# Fitting a minibinder to a Legionella coiled-coil protein

The binder covered a long helical surface on a coiled-coil protein from Legionella, where hydrophobic side chains lay among polar and charged ones. All structures and binding effects described here were computed rather than measured.

Target sequence: MSLNEKYSNPHMVTLDFEIEYLKKKISYCNDQIAEFTNKIIVYRRENDKIQRDFLPYYNKDKQIYHEKIQTCEEILEVNKAQIKHHEIIMNKLEQRLEELKDELNRNQHRHGER

Starting binder, 64 residues: SDLLKELIELKLTTAKDHKDFAKETGNEESKELAKFHLKKGKERMKEASDEVKEELKEQLKEAE

Here is the predicted structure of the unmutated complex.
């Protein structure tokens, strides 16, 4: 199907627009997952560093040690929850994208007959 | 100090992400998650220094 024929059909134009919109949203979810995954690596390393740096002084600075570890663990928890959130969204978007791609392919294959 | 700032920023950014998704889709779970993370971010903001509060002021505004 030529570009002129594709874009003269309002249904095909709507499908193309929706497909590109979903691709952008999926790409955003992937970018967010990558950012949160990197943050988990960083803060796991920070957590290990806190444990090594404060272990010899645990009895002297017990409260500060626990506060830093707890804060780091909360950061890790929120990053993991964000990954799960974006994975759920992305899976739903991917299902919808496949549905629209199948509809587009069916309409393109039938174009000359209608 | 740095860890607390990062945690607050993350909670505020997370709240904004859920709020924006709820606005776009009408998703009620995202709306409640936005409120949850905003509430938790504000609670930890009270523990922050005045410098950190000023640095995160715009992100708080965006999450609200």
């Amino acid at each position: 199907m030529s570009l002129n024929e594709k874009y003269s059909n309002p249904h095909m134009v709507t499908l193309d627009f929706e497909i590109e919109y979903l691709k952008k949203k999926i790409s955003y979810c992937n970018d967010q997952i990558a950012e949160f995954t990197n943050k988990i690596i960083v803060y796991r390393r920070e957590n290990d560093k806190i444990q090594r740096d404060f272990l010899p002084y645990y009895n002297k600075d017990k409260q500060i040690y626990h506060e830093k570890i707890q804060t780091c663990e909360e950061i890790l928890e929120v990053n993991k929850a964000q990954i799960k959130h974006h994975e759920i969204i992305m899976n739903k978007l991917e299902q919808r994208l496949e549905e629209l791609k199948d509809e587009l392919n069916r309409n393109q294959h039938r174009h000359g007959e209608r | 100090s740095d860890l607390l700032k990062e945690l607050i920023e993350l909670k505020l950014t997370t709240a904004k992400d859920h709020k924006d998704f709820a606005k776009e889709t009408g998703n009620e779970e995202s709306k409640e998650l936005a409120k949850f993370h905003l509430k938790k971010g504000k609670e930890r903001m009270k523990e922050a220094s005045d410098e950190v509060k000023e640095e995160l002021k715009e992100q708080l505004k965006e999450a609200e």

The binder's first helix supplied most contacts. Its L3 and E6 met target Y43, while its L7 and L10 covered the patch around target I75 and V78. Further along, binder T14 and D17 hydrogen-bonded to target Q82, and binder H18 and F21 rested on target H85 and I89, respectively. Salt bridges joined binder E24 to target K25, and R44 of the second binder helix to target E74.

## The contact face of the first helix

The first step changed L to H at position 7 and L to I at position 10, giving a far weaker predicted binder than the start. Binder L7 had lain against target T71, E74 and I75, and binder L10 against I75 and V78. The variant could not be placed reliably. Polar histidine may suit this patch poorly, though the two effects were not separated.

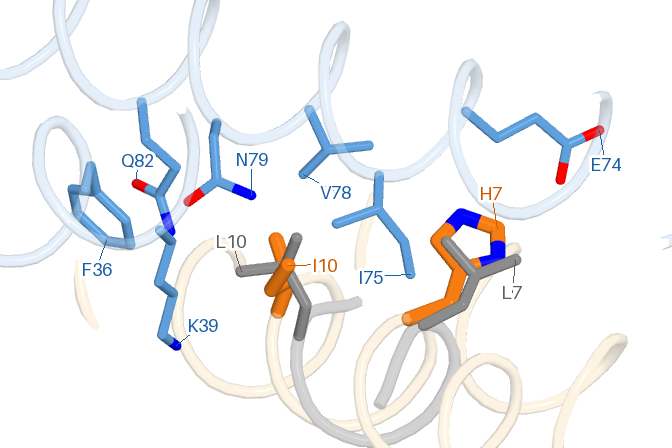
L to H at position 7 and L to I at position 10 near target E74, I75 and V78, with old side chains gray, new ones orange and target residues blue. Only one of the repeated predictions is pictured each time, with dashes for its possible hydrogen bonds; a bond that most other predictions lack is treated as absent in the text.

Changing L to M at position 10 and E to V at position 24 made the starting binder stick less tightly in the prediction. No dependable pose emerged, but valine could preserve neither the glutamate's salt bridge to target K25 nor its hydrogen bond to target Y21.

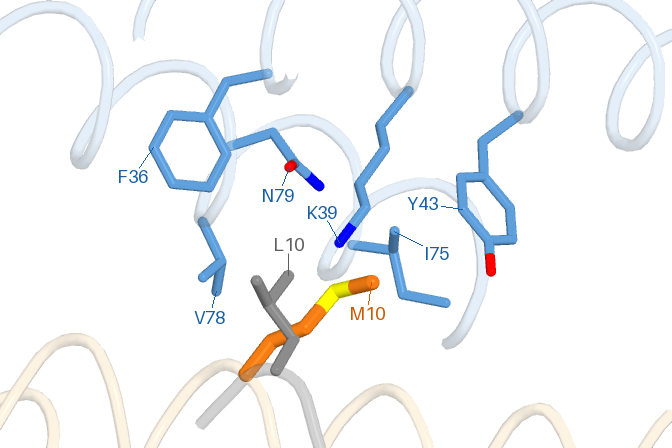
L to M at position 10, near target I75 and V78.

Against the start, D to F at position 17 with K to E at position 23 likely tied on predicted binding. The new ring lay on target H86 and I89, while binder positions 14 and 17 lost their hydrogen bonds to target Q82. Position 23 made no lasting contact either way. Added packing may have offset the lost bonds, and the pair was not kept.

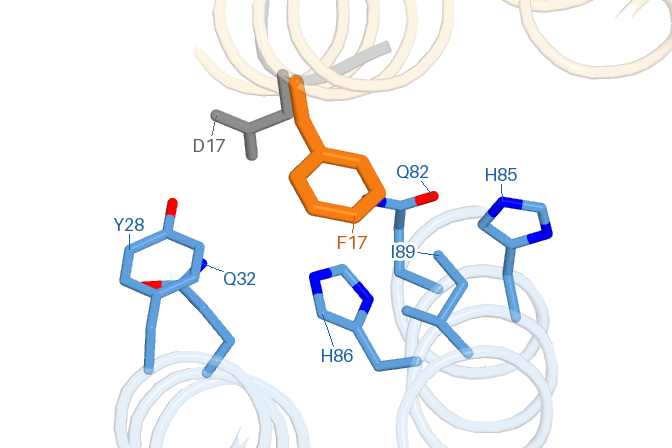
D to F at position 17, near target Q82, H86 and I89.

Applied alone, D to V at position 17 was predicted to be highly detrimental to binding, and the pose became uncertain. Valine presumably gave up the hydrogen bond to target Q82 without the reach that had let phenylalanine find other partners.

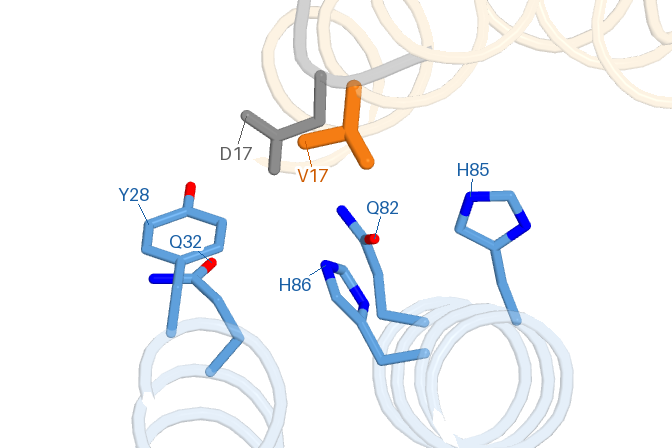
D to V at position 17, near target Q82, H85 and H86.

With L to G at position 3 and T to N at position 14, computed affinity came out far behind the start. The original residues had contacted target Y43 and Q82, respectively, and their replacements could not be located with confidence. Glycine removes a packing side chain and tends to loosen helices, although asparagine may also have contributed.

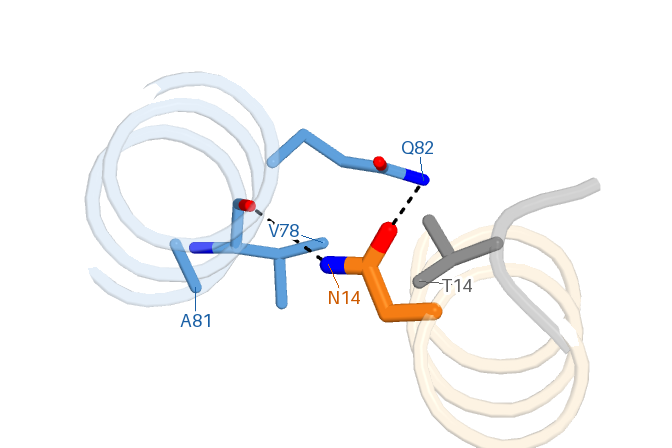
T to N at position 14, near target V78, A81 and Q82.

The next variant combined L to K at position 7, L to M at position 10 and R to N at position 44, and was modelled as a much weaker binder. Its pose was unresolved. Plausibly, lysine brought charge too close to hydrophobic target I75, while neutral asparagine forfeited the salt bridge to target E74.

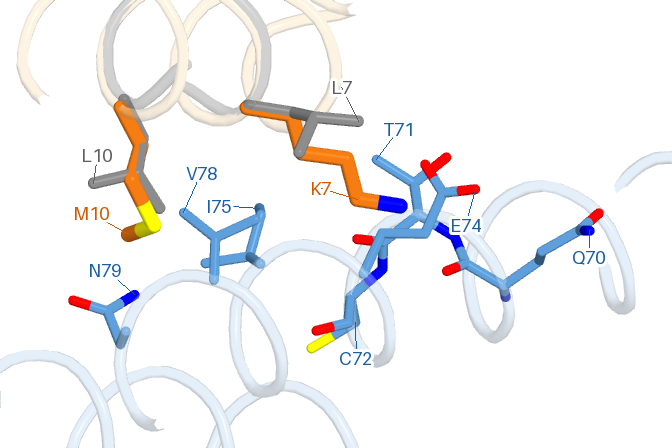
L to K at position 7 and L to M at position 10, overlaid on the earlier pose near target E74, I75 and V78.

On its own, L to I at position 10 loosened the predicted grip and left no trustworthy pose. Isoleucine is also hydrophobic but branches nearer the backbone, which suggested that shape mattered against target I75 and V78.

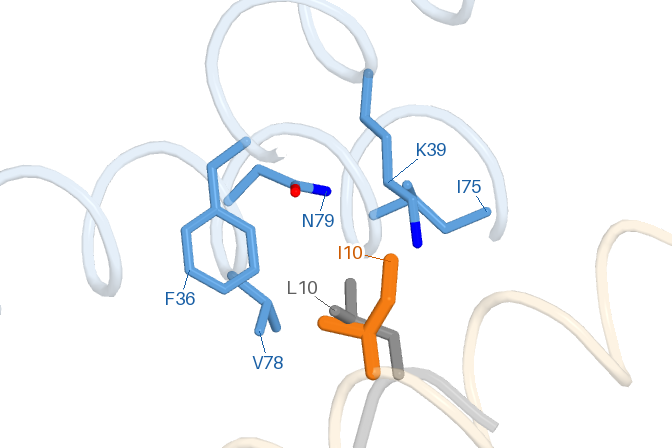
L to I at position 10, near target F36, I75 and V78.

Against the start, L to A at position 3 with E to K at position 24 likely lost heavily on modelled binding. The new contacts were uncertain. Alanine would offer target Y43 less surface than leucine had, and lysine would face target K25 with a like charge in place of a salt bridge.

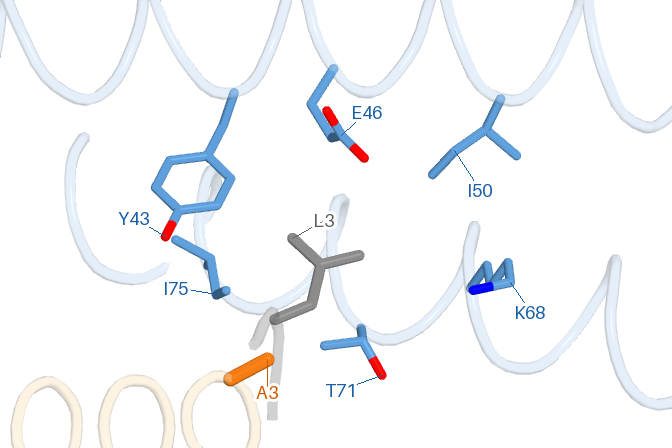
L to A at position 3, near target Y43 and T71.

Together, L to I at position 7 and L to M at position 10 were predicted to harm binding severely. Both leucines had touched target I75, and the variant found no convincing placement. Keeping the pair hydrophobic was apparently not enough.

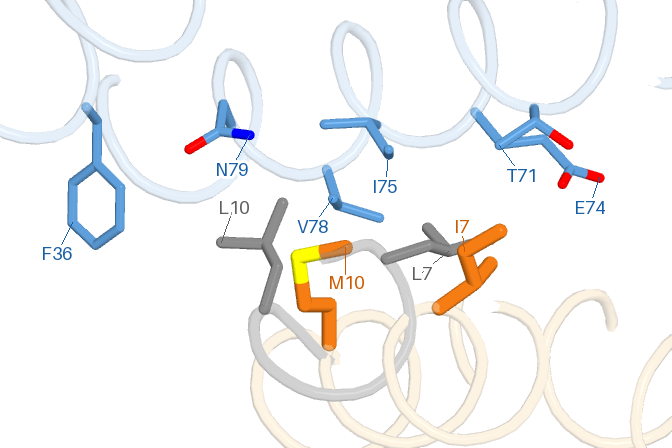
L to I at position 7 and L to M at position 10, near target T71, I75 and V78.

For T to I at position 14, expected affinity fell behind the start. No reliable pose showed why, but isoleucine lacks a hydroxyl and probably could not maintain threonine's hydrogen bond to target Q82.

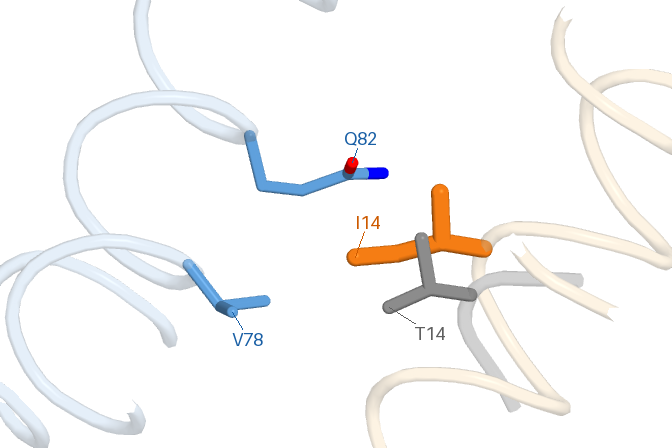
T to I at position 14, near target V78 and Q82.

A variant with L to F at position 3, E to L at position 6 and F to Q at position 21 was by far the weaker binder in the prediction. The first two positions had lain on target Y43 and the third on target I89. With three substitutions and an unsettled pose, none could be blamed individually. The start remained the best design so far.

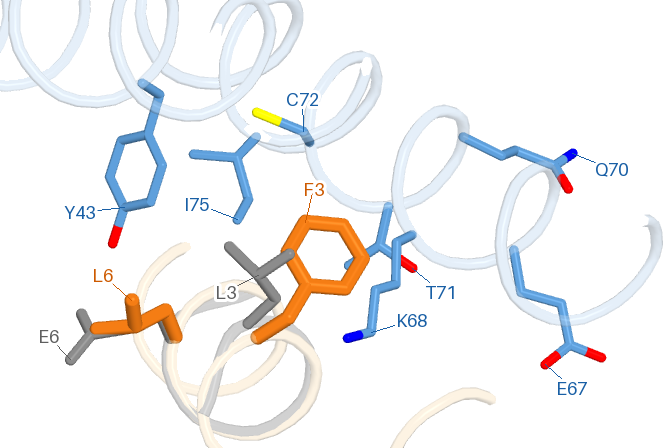
L to F at position 3 and E to L at position 6, overlaid on the earlier pose near target Y43, T71 and I75.

## Along the target helix from E74 to K92

Changing K to Y at position 11, F to Q at position 21 and K to E at position 61 made the modelled binder stick far more tightly. Lysine 11 had only grazed target V78, whereas tyrosine packed against target V78 and E74 and hydrogen-bonded to the latter. Binder Q21 merely brushed target H85 and I89, and position 61, in the third helix, stayed out of steady contact. Hydrogen bonds to target Q82 and H85 disappeared. Tyrosine offered a plausible explanation, but this step did not isolate it. All three substitutions were carried forward.

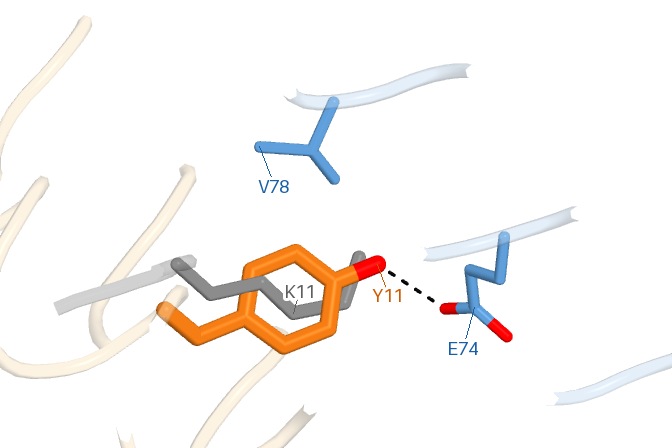
K to Y at position 11, near target E74 and V78.

Against this new best design so far, L to Y at position 33 with K to F at position 40 likely lost on predicted binding. In the second binder helix, Y33 gained packing against target H85, while F40 gave up the lysine's faint contact with target E74. These contacts did not readily explain the decline.

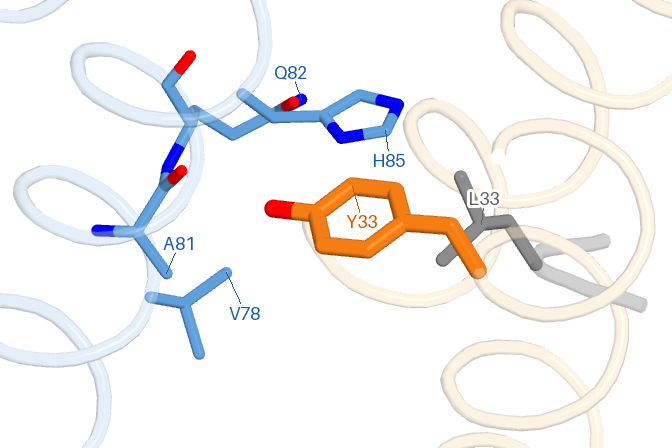
L to Y at position 33, near target A81, Q82 and H85.

Substituting Q to Y at position 21 was predicted to benefit binding, and it was kept. The ring settled on target H85 and I89, which glutamine had scarcely reached. Hydrogen bonds returned from binder T14 and D17 to target Q82 and from binder H18 to target H85, although binder Y11 lost its packing against target E74. An aromatic side chain may have steadied this end of the helix.

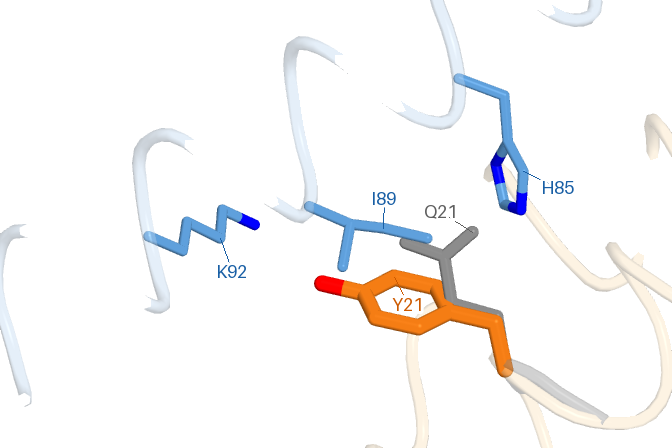
Q to Y at position 21, near target H85, I89 and K92, with the old binder overlaid on the new pose.

With N to D at position 27, S to L at position 30 and E to N at position 47, computed affinity trailed the best design so far. Binder D27, in a loop, turned a glancing contact with target K92 into a salt bridge, and binder L30 reached target I89. Position 47 remained without a steady partner. Binder R44, however, lost a hydrogen bond to target T71, a reminder that local gains can come with losses elsewhere.

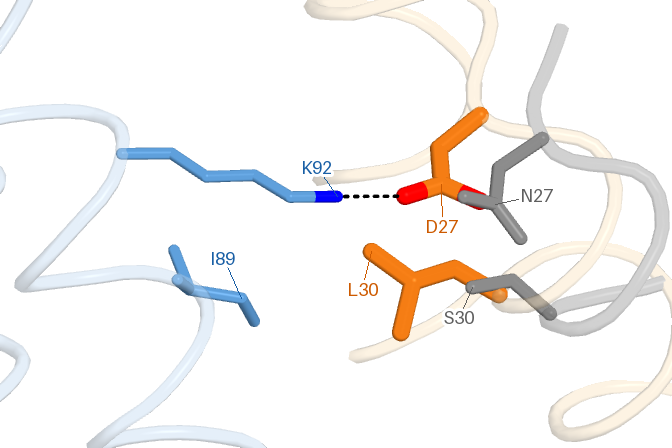
N to D at position 27 and S to L at position 30, near target I89 and K92.

The next step combined T to H at position 14, N to Q at position 27 and H to I at position 37, yielding a far weaker predicted binder. Binder H14 kept the contacts with target V78 and Q82 and added A81, while binder Q27 still skimmed target K92. Position 37 lost its light touch on target V78 and A81. Elsewhere, packing increased at target N79 and E74, but binder R44 again lost its bond to target T71. The contacts left the size of the drop unexplained.

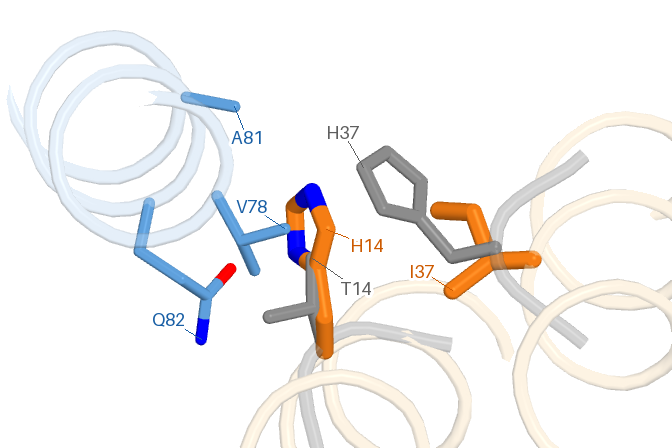
T to H at position 14 and H to I at position 37, near target V78, A81 and Q82.

Reverting Y to K at position 11 made the binder hold less tightly in the prediction. Tyrosine's hydrogen bond to target E74 and packing against target V78 gave way to marginal contacts. This isolated the value of tyrosine, which stayed in the design.

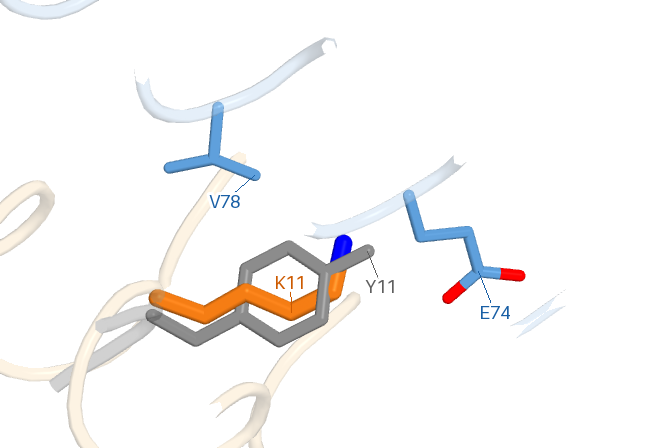
Y to K at position 11, near target E74 and V78.

## Around target Y43 and I75

Against the best design so far, E to K at position 6 with N to D at position 27 likely won on predicted binding, and both were retained. Glutamate had hydrogen-bonded to target Y43, whereas lysine only brushed target Y43 and I75. Position 27 still just grazed target K92, and binder H18 lost its hydrogen bond to target H85. The contacts did not account for the gain, though longer-range electrostatics might.

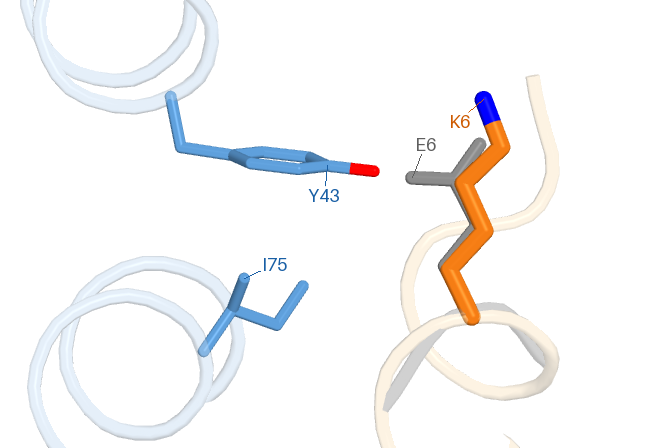
E to K at position 6, near target Y43 and I75.

With L to V at position 3 and L to M at position 10, computed affinity came out about even, and neither was adopted. Position 3 shifted from target Y43 to T71, while methionine kept target I75 and V78 and added K39. Binder Y11 regained packing against target E74, but binder E24 lost its salt bridge to target K25, and binder H37 its packing against target V78. These changes may have cancelled out.

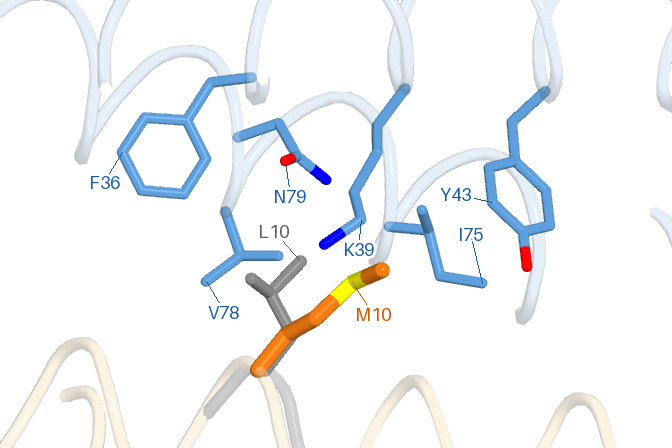
L to M at position 10, near target K39, I75 and V78.

## The whole interface

The best design overall carried K6, Y11, Y21, D27 and E61. It had a confidently modelled interface and was predicted to bind far better than the start.

Final sequence: SDLLKKLIELYLTTAKDHKDYAKETGDEESKELAKFHLKKGKERMKEASDEVKEELKEQLEEAE

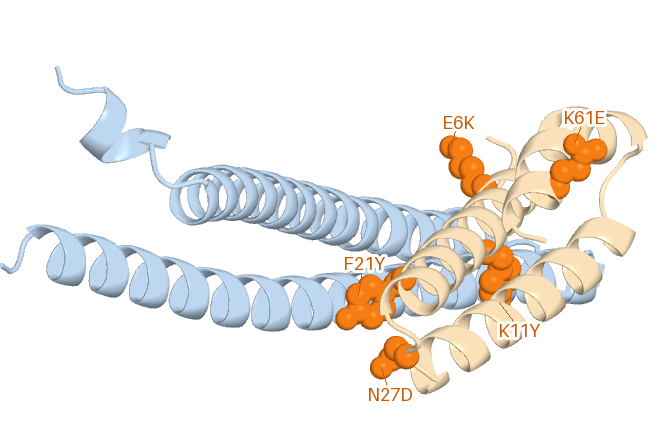
The final complex, with the target pale blue, the binder pale orange and side chains that differ from the start as orange spheres.

The predictions favored leucines at binder positions 3, 7 and 10 against target Y43, I75 and V78, although a later design tolerated valine at 3 with methionine at 10. They favored tyrosine at position 11 for target E74 and V78, and at position 21, alongside binder H18, for target H85 and I89. Small hydrogen-bonding residues at 14 and 17 suited target Q82, while an acid at 24 and arginine at 44 complemented target K25 and E74. Binder K6 and D27 were supported only as a pair.

The clearest choices to avoid were isoleucine at 10 or 14 and valine at 17, each of which weakened predicted binding alone. Replacing binder L7 also fared badly, though always alongside other substitutions. Variants that added contacts from the second helix brought no predicted benefit, so a new contact was worth judging only together with the rest of the interface.